User: The target is a polymerase nucleotidyl transferase domain-containing protein from Acidobacteriota.

Target sequence: MRPEIESKRERIAEICRKYHVRRLAVFGSAVRSDFDPKHSDIDLLLELGSTLETRAEDYFGFTREVEELFGRDVDIVESGAVKNRIVREEIDRTKVLLYAA

Starting antibody Fv, numbered sequentially along each chain: VH: QVQLQQSGPGLVKPSGTLSLTCAVSGASISYVYLYSWVRQSPGRGLEWIGGIIGKSYTYYSPSLKSRVTMSVDQPKNQFSLHLTSVTAADTAVYYCARDDDGSDYWGQGTLVTVSS VL: DIQLTQSPSSLSVSVGDRVTITCRASQAIDVHLAWYQQKPGKAPKLLLYAADNLQSGVPSRFSGSGSGTDFTLTISSLQPEDFATYYCQHNGRISFFGGGTKVEIK

Computed backbone of the complex, before any changes:
């Protein structure tokens, strides 16, 4: 995992607690050697523990603050939205946990 | 409604590079689905070429992997196939597809002929 | 690598016949097998996925069975529009197609 992500673990944990995140993992190029610091998006797998009433606020608030933290766009995939078996298996096999409540 | 629309040249010279693009409408290319290329030689069966998940995960047929690359252009909502060092054996109809538990959406097909 | 062997390679049949096509995998693949119909000049059409699940819009005369290595596509009463080539496919990170079965009018 990239040092620029690892160095931000403490701030990531603060954001995750604020927006009721249960789990956050990074996947894709950010866990590999082909990550381009200038051009690659950061791919995040998000599991929210929000209520139905707070879910939208938590999702958008989380997204805003992590994009500010990294200074770039992030590509957020909610874990419940991945229904394709092959996609789910490949993300799960390669992801690196950043936060767990 | 999801639709896949193919583009790219139908004639490629031997030793050249075959390049095709598949534009997806009705859904965003994301890490939710796998997108693939499949080909079929005239009078022959189907051959899976490779698949891509988002920008970051690519998988290629063992028989083609030394010559094939795939990529995604998320802003254009397109994915592409490049096959290098082509010969007459690469003459085929090429299809893009979106995979769920099977390939439920297919492009229209592009006949690519490798000829001088 | 997974090899899929379809049998038979071709059939000559009449409207109303029961048609059975088999697909055998060289390794166990659980239920991760799909069936397609293809007519000349057309893209393949998904008929069944995960061995025995009928794709939306596919007539109920089509059915599938099997798990592990041995899989079967059945057409209970062949209709004129069912003359086509049929393919099985294993769906994994890397996918493989069977060689196809051509179903022709007798």
């Amino acid at each position: 995992m990239r040092p620029e992500i690892e160095s931000k673990r403490e701030r990531i944990a603060e954001i995750c607690r604020k927006y009721h995140v249960r789990r956050l993992a990074v996947f894709g190029s950010a866990v590999r050697s082909d990550f381009d610091p200038k051009h690659s998006d950061i791919d995040l797998l998000l599991e929210l523990g929000s209520t139905l009433e707070t879910r939208a606020e938590d999702y958008f608030g989380f997204t805003r603050e992590v994009e500010e933290l990294f200074g770039r766009d992030v590509d957020i995939v909610e874990s419940g939205a991945v229904k394709n078996r092959i996609v789910r298996e490949e993300i799960d096999r390669t992801k690196v946990l950043l936060y767990a409540a | 409604q999801v639709q896949l629309q193919q583009s790219g040249p139908g004639l490629v010279k031997p030793s050249g590079t075959l390049s095709l693009t598949c534009a997806v409408s009705g859904a965003s290319i994301s890490y939710v689905y796998l997108y693939s290329w499949v080909r079929q030689s005239p009078g022959r069966g189907l051959e899976w070429i490779g698949g891509i998940i988002g920008k970051s995960y690519t998988y290629y047929s063992p028989s083609l992997k030394s010559r094939v690359t795939m990529s995604v252009d998320q802003p254009k909502n397109q994915f592409s196939l490049h096959l290098t060092s082509v010969t007459a054996a690469d003459t085929a109809v090429y299809y893009c597809a979106r995979d769920d538990d099977g390939s439920d959406y297919w492009g229209q097909g592009t006949l690519v002929t490798v000829s001088s | 690598d997974i090899q899929l062997t379809q049998s038979p390679s071709s059939l000559s049949v009449s409207v109303g016949d029961r048609v059975t096509i088999t697909c055998r995998a060289s390794q166990a693949i659980d239920v991760h097998l799909a069936w397609y119909q293809q007519k000349p000049g057309k893209a393949p059409k998904l008929l069944l996925y995960a061995a025995d699940n009928l794709q939306s819009g596919v007539p109920s005369r089509f059915s599938g069975s099997g798990s592990g290595t041995d899989f079967t596509l059945t057409i209970s009463s062949l209709q004129p529009e069912d003359f086509a080539t049929y393919y099985c496919q294993h769906n994994g990170r890397i996918s493989f197609f069977g060689g196809g079965t051509k179903v022709e009018i007798k």

Reply: Every structure here, and every gain, loss or lack of change, is a computed estimate rather than a measurement.

User: The first step changes VH valine 32 to isoleucine and VH aspartate 100 to glycine. Both originals only graze the target around Asn84. What happens?

Reply: The modelled interaction gets stronger, and this becomes the working design. VH Ile32 packs against target Lys83 and forms backbone hydrogen bonds with Lys83 and Asn84, while VH Gly100 also bonds to Asn84. Together the substitutions probably seat this target loop closer.

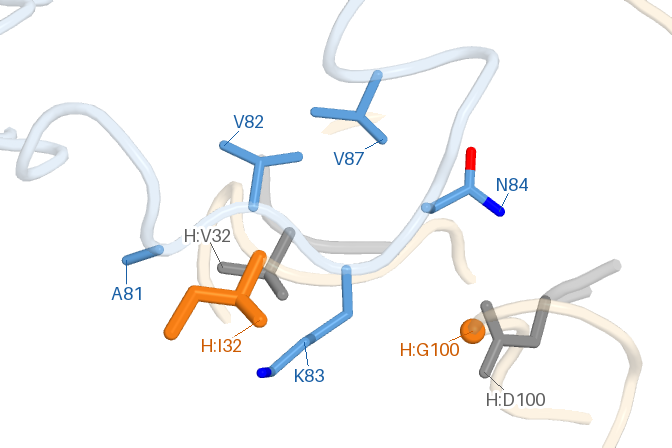
VH valine 32 to isoleucine and aspartate 100 to glycine beside target Lys83 and Asn84, with old side chains gray, new ones orange and target residues blue. Here and below, any dashes link polar atoms that lie close in one sampled model; some don't hold up in repeat predictions, and the text doesn't count them.

User: What about VH lysine 55 to phenylalanine, VH glycine 100 to tyrosine and VL arginine 93 to lysine? The originals bond to target Asp41, Asn84 and Glu90, respectively.

Reply: This is predicted to be very harmful. The latter two bonds survive, but VH Phe55 cannot make the Asp41 salt bridge, a likely cost.

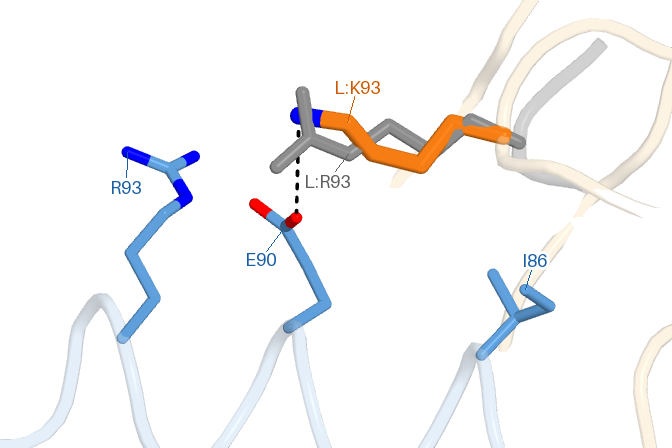
VL arginine 93 to lysine near target Glu90 and Arg93.

User: And VH tyrosine 31 to arginine, isoleucine 32 to leucine and aspartate 101 to arginine? The tyrosine covers target Phe27, Asp43, Asp75 and Val77; the others sit by Lys83.

Reply: The modelled interaction weakens. VH Arg31 pairs with both aspartates but gives up hydrophobic packing, and VH Arg101 brings positive charge near target Lys83. Either could hurt.

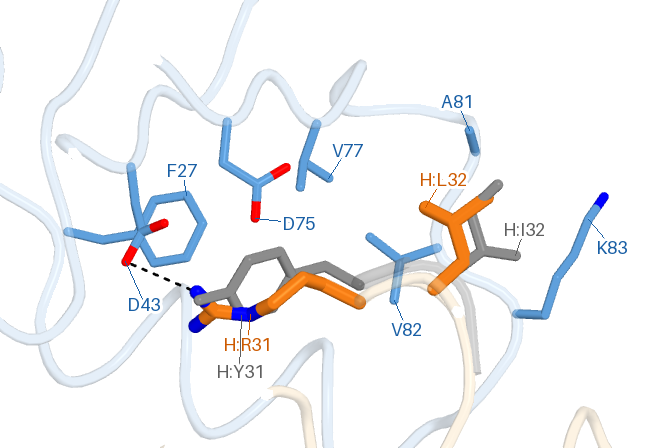
VH tyrosine 31 to arginine and isoleucine 32 to leucine near target Asp43, Asp75 and Val82.

User: Suppose we change VH tyrosine 31 to valine, on that same patch, and VH isoleucine 53 to valine, against target Ile86 and Val87?

Reply: The pair is predicted to be harmful. VH Val31 keeps only target Val77, and VH Val53 only Val87, suggesting that valine lacks the reach.

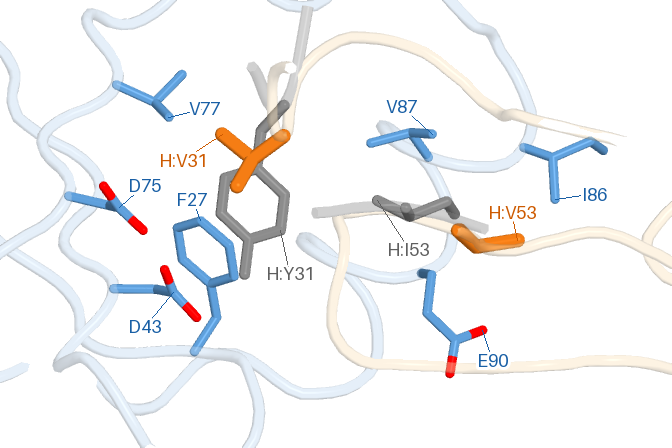
VH tyrosine 31 and isoleucine 53 to valine near target Val77 and Val87.

User: What if VH tyrosine 31 to valine comes with VL arginine 93 to glycine? That arginine pairs with target Glu90.

Reply: The modelled interaction gets much weaker. VH Val31 reaches only target Phe27 and the salt bridge disappears, so two losses probably add up.

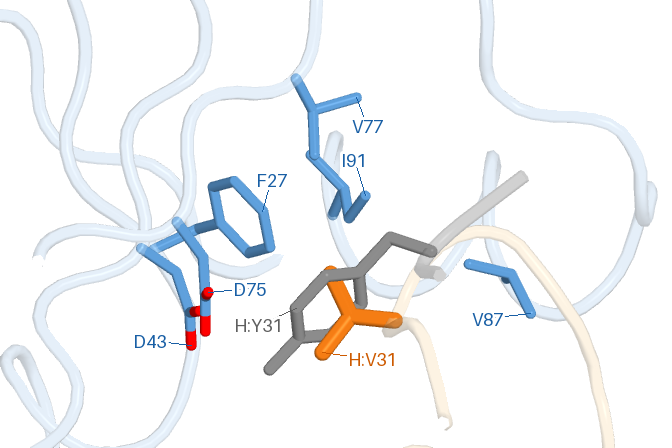
VH tyrosine 31 to valine near target Phe27 and Val77.

User: Next come VH tyrosine 59 to asparagine, VH glycine 100 to tryptophan and VL asparagine 91 to glutamine. The originals hydrogen-bond to target Glu90, Asn84 and Arg85.

Reply: These are predicted to be harmful. VH Asn59 loses Glu90, VH Trp100 lies across target Ala81 to Lys83, and the antibody shifts. The added bulk may be what draws VH Tyr31 off target Asp43 and Val77.

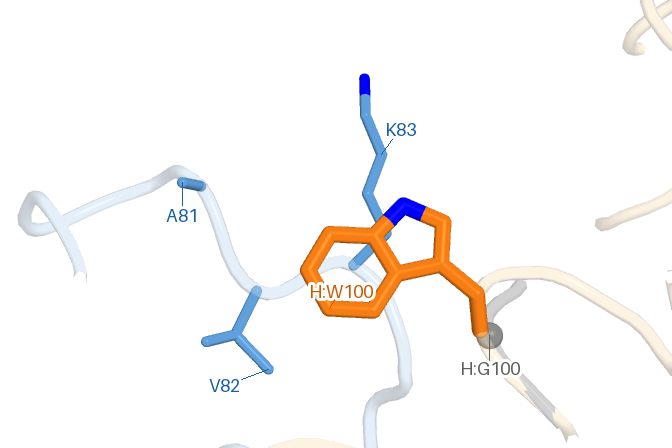
VH glycine 100 to tryptophan near target Ala81 to Lys83, with the old binder overlaid on the new pose.

User: How about VH tyrosine 33 to valine and serine 56 to arginine? The tyrosine rests on target Lys83; the serine bonds to target Arg32 and Asp43.

Reply: The prediction is a much weaker interaction. VH Arg56 gains salt bridges to target Asp41, Asp43 and Asp75, but packing and a backbone bond at Lys83 vanish. Charge pairing apparently cannot compensate.

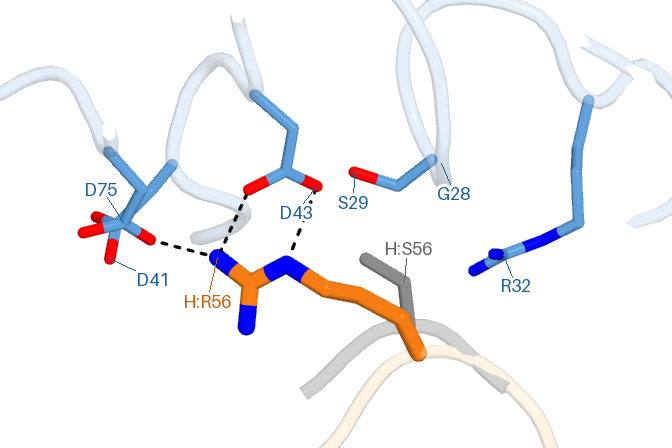
VH serine 56 to arginine near target Asp41, Asp43 and Asp75.

User: And VH isoleucine 53 to threonine with VL histidine 32 to glutamine? The isoleucine touches target Ile86 and Val87, the histidine Arg85.

Reply: This step is predicted to be very harmful. No reliable binding arrangement emerges, so contacts cannot explain it, though polar threonine plausibly suits that hydrophobic spot poorly.

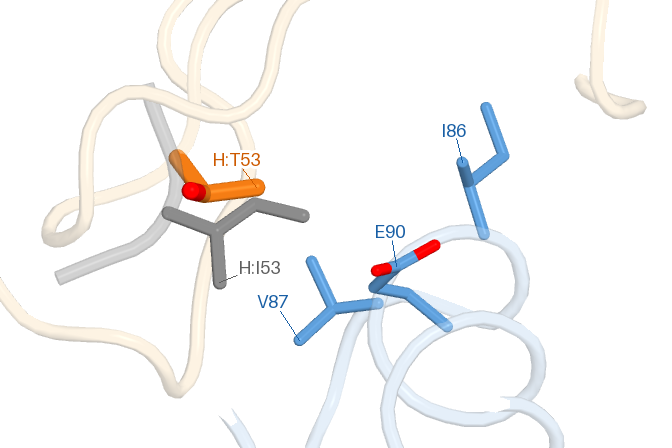
VH isoleucine 53 to threonine with target Ile86 and Val87.

User: What of VH isoleucine 32 to glycine and VL arginine 93 to alanine? The first holds target Lys83 and Asn84, the second Glu90.

Reply: Modelled binding gets weaker. Both small residues merely brush the target, and the lost backbone bonds, packing and salt bridge probably account for it.

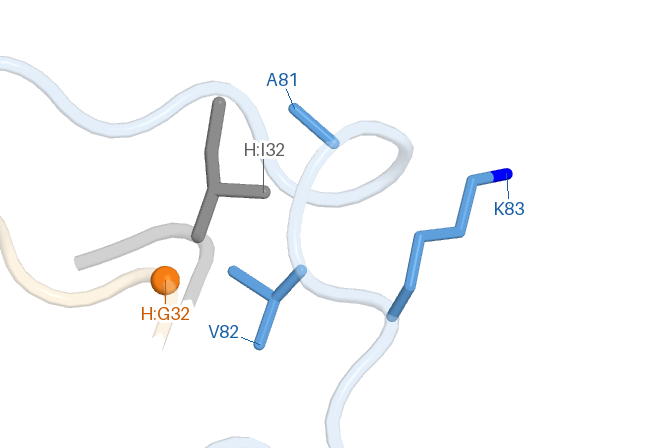
VH isoleucine 32 to glycine near target Ala81 to Lys83.

User: Take VH isoleucine 32 to glycine again, with VH tyrosine 59 to histidine and VL arginine 93 to tyrosine, replacing two partners of target Glu90.

Reply: That is predicted to be harmful. VL Tyr93 leans on Glu90, but VH His59 has no lasting contact and VH Gly32 only skims the loop, likely loosening both sites.

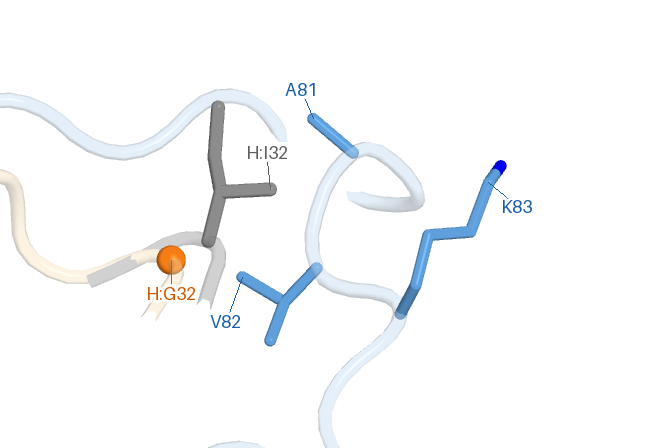
VH isoleucine 32 to glycine beside target Val82 and Lys83.

User: What about VL histidine 32 to glutamine and asparagine 91 to glutamine? Both originals bond to target Arg85.

Reply: They are predicted to be harmless, with no clear gain, so the working design remains that of the first step. Both glutamines preserve the Arg85 contacts. This points to VH Thr53 as the likelier problem in the earlier pairing.

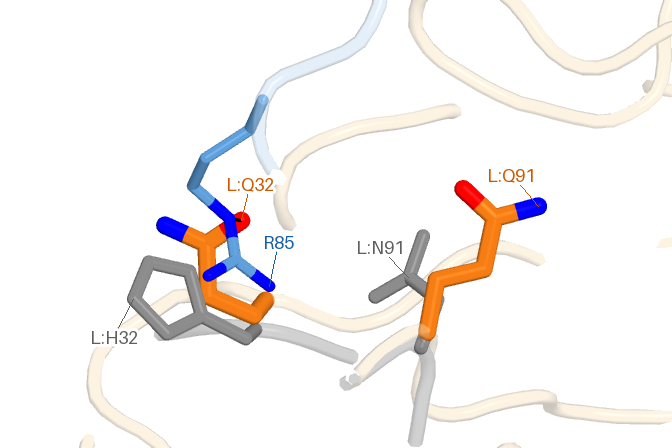
VL histidine 32 and asparagine 91 to glutamine beside target Arg85.

User: And VH tyrosine 57 to valine, glycine 100 to phenylalanine and aspartate 101 to tyrosine? VH Tyr57 bonds to target Gly28 and Thr94; the others adjoin Asn84 and Lys83.

Reply: The modelled interaction gets weaker. VH Val57 trades those bonds for packing against target Glu90. Both new rings press on Lys83, perhaps displacing VH Ile32, which loses its backbone bonds.

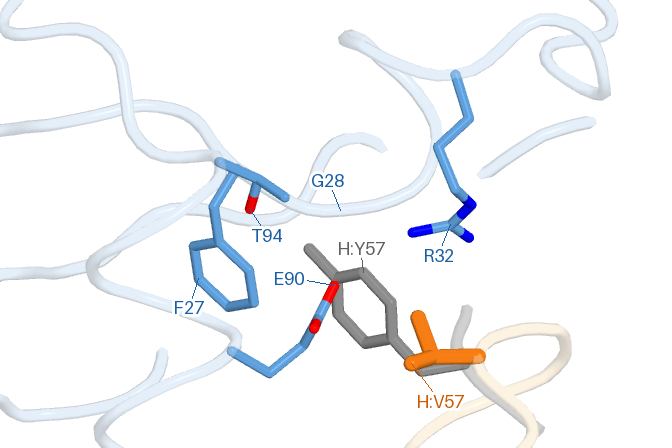
VH tyrosine 57 to valine near target Gly28, Glu90 and Thr94.

User: Now VH tyrosine 31 to leucine, isoleucine 32 to glutamate and tyrosine 57 to threonine? The originals contact the target's Phe27 patch, its Lys83 loop, and Gly28 and Thr94.

Reply: The trio is predicted to be helpful and joins the working design. VH Leu31 covers the same four residues, VH Glu32 keeps the backbone bonds and touches target Ala81, and VH Thr57 bonds to target Arg32. These contacts seem to outweigh losing the salt bridge between VL Arg93 and target Glu90, though no substitution can be credited alone.

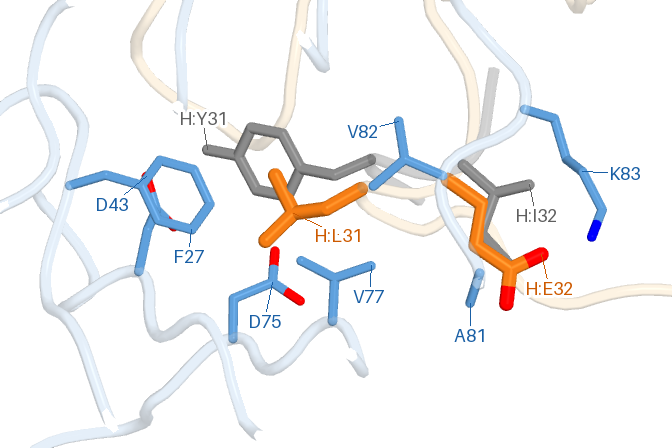
VH tyrosine 31 to leucine and isoleucine 32 to glutamate near target Phe27, Val77 and Ala81.

User: From there, what about VH leucine 31 to tyrosine and leucine 34 to isoleucine? These leucines rest on the target's Phe27 patch and Ile86.

Reply: Modelled binding becomes much weaker. VH Tyr31 adds hydrogen bonds to target Asp43 and Asp75, and VH Ile34 retains Ile86, but VH Glu32 loses its backbone bonds. The pair may distort the antibody loop.

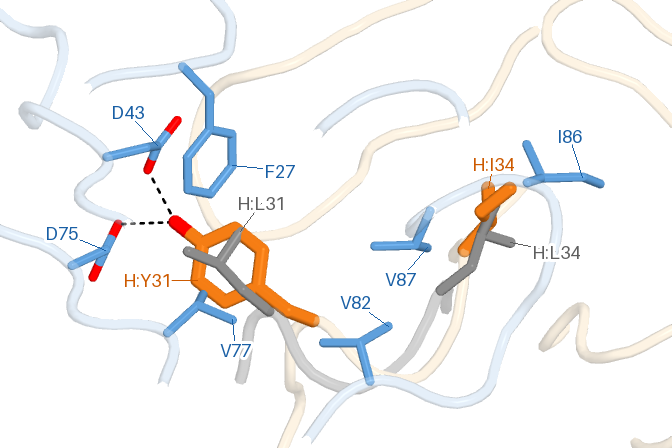
VH leucine 31 to tyrosine and leucine 34 to isoleucine near target Asp43, Asp75 and Ile86.

User: And VH glutamate 32 to glycine with tyrosine 59 to lysine? The glutamate touches target Ala81, the tyrosine Ile86 and Glu90.

Reply: This is predicted to be very harmful. VH Gly32 keeps the backbone bonds but loses Ala81, and VH Lys59 finds no stable partner. Thinner packing is the probable cause.

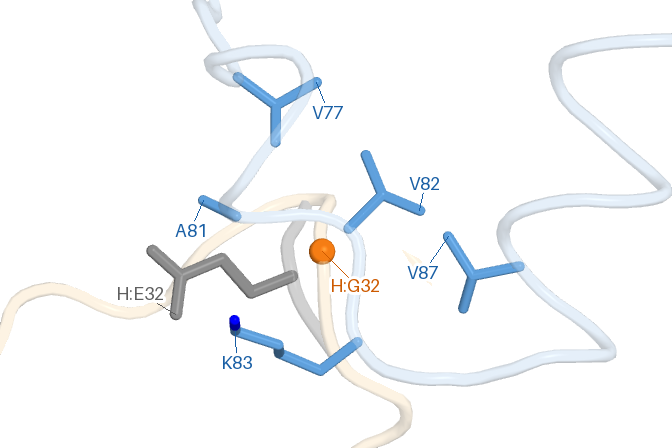
VH glutamate 32 to glycine near target Ala81 and Lys83.

User: Consider VH glutamate 32 to arginine, VH tyrosine 33 to valine and VL glycine 92 to glutamate. The first two hold the target's Lys83 loop; the glycine grazes Arg85 and Ile86.

Reply: The modelled interaction weakens sharply. VH Arg32 turns to target Ile76 and Val77, and VH Val33 loses Lys83. VL Glu92 pairs with target Arg85 but approaches like-charged Glu89, so it probably offsets little.

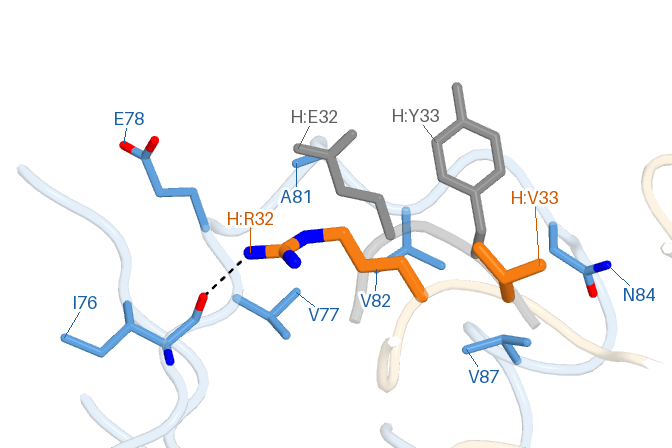
VH glutamate 32 to arginine and tyrosine 33 to valine near target Ile76, Val77 and Val87.

User: What about VH tyrosine 33 to arginine, leucine 34 to proline and threonine 57 to serine? The originals touch target Lys83, Ile86, and Arg32 and Glu90.

Reply: They are predicted to be harmful. VH Ser57 adds a bond to Glu90, but VH Arg33 leaves Lys83. VH Pro34 still meets Ile86, yet may reshape its loop, since VH Leu31 and Glu32 lose packing.

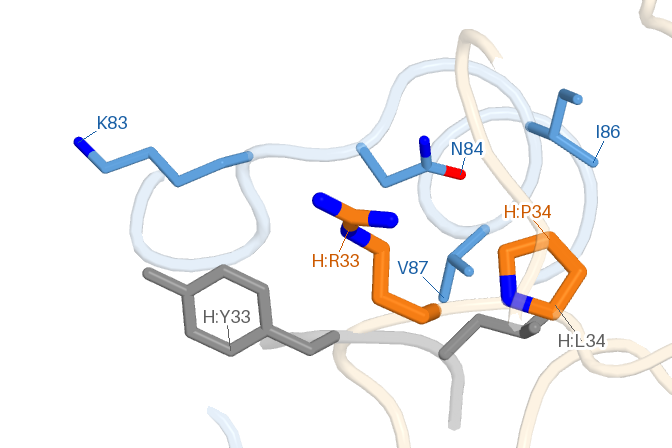
VH leucine 34 to proline and tyrosine 33 to arginine near target Lys83 and Ile86.

User: And VH leucine 31 to glycine, glutamate 32 to tryptophan and glycine 100 to leucine? These sit on the target's Phe27 patch, Ala81 and Asn84.

Reply: The modelled interaction gets much weaker. The antibody shifts, with VH Trp32 filling the patch that VH Gly31 vacates and VH Leu100 meeting target Lys83. Abandoning the backbone bonds at VH 32 is probably costly.

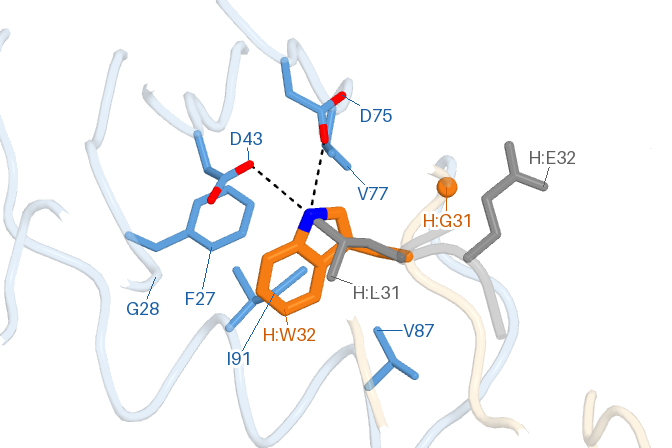
VH glutamate 32 to tryptophan and leucine 31 to glycine near target Phe27, Asp43 and Asp75, with the old binder overlaid on the new pose.

User: Which design is best overall, and what does this target want?

Reply: The best carries VH Leu31, Glu32, Thr57 and Gly100. It is predicted to bind far better than the start, with a confidently modelled interface.

Final sequence: VH: QVQLQQSGPGLVKPSGTLSLTCAVSGASISLEYLYSWVRQSPGRGLEWIGGIIGKSTTYYSPSLKSRVTMSVDQPKNQFSLHLTSVTAADTAVYYCARDGDGSDYWGQGTLVTVSS VL: DIQLTQSPSSLSVSVGDRVTITCRASQAIDVHLAWYQQKPGKAPKLLLYAADNLQSGVPSRFSGSGSGTDFTLTISSLQPEDFATYYCQHNGRISFFGGGTKVEIK

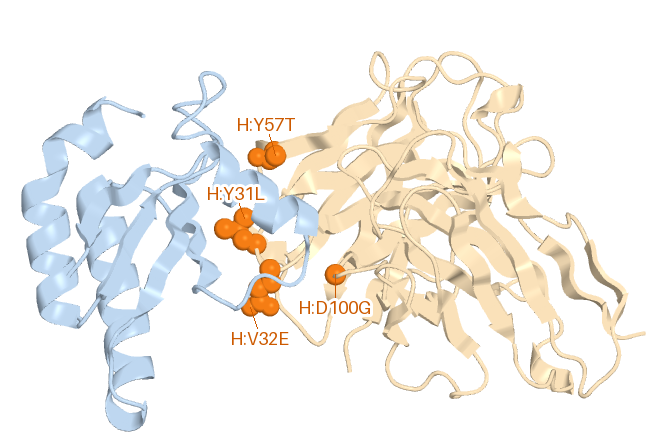
The final complex, with the target pale blue, the binder pale orange and side chains that differ from the start as orange spheres.

The predictions favor backbone bonding to target Lys83 and Asn84 through VH 32, supported by aromatic VH Tyr33 and small VH Gly100. They favor a hydrophobic VH 31 that spans target Phe27 and Val77, and hydrophobic VH Leu34 and Ile53 against the helix bearing Ile86 and Val87. Around these, VH Lys55 pairs with target Asp41, while VH Thr57, VH Tyr59 and VL histidine or glutamine 32 hydrogen-bond to target Arg32, Glu90 and Arg85, respectively.

They disfavor bulk at VH 100, glycine at VH 32, smaller residues at VH 53 or 59, and polar contacts gained at the expense of the target's Lys83 loop. Because every step combines substitutions, these preferences remain inferences.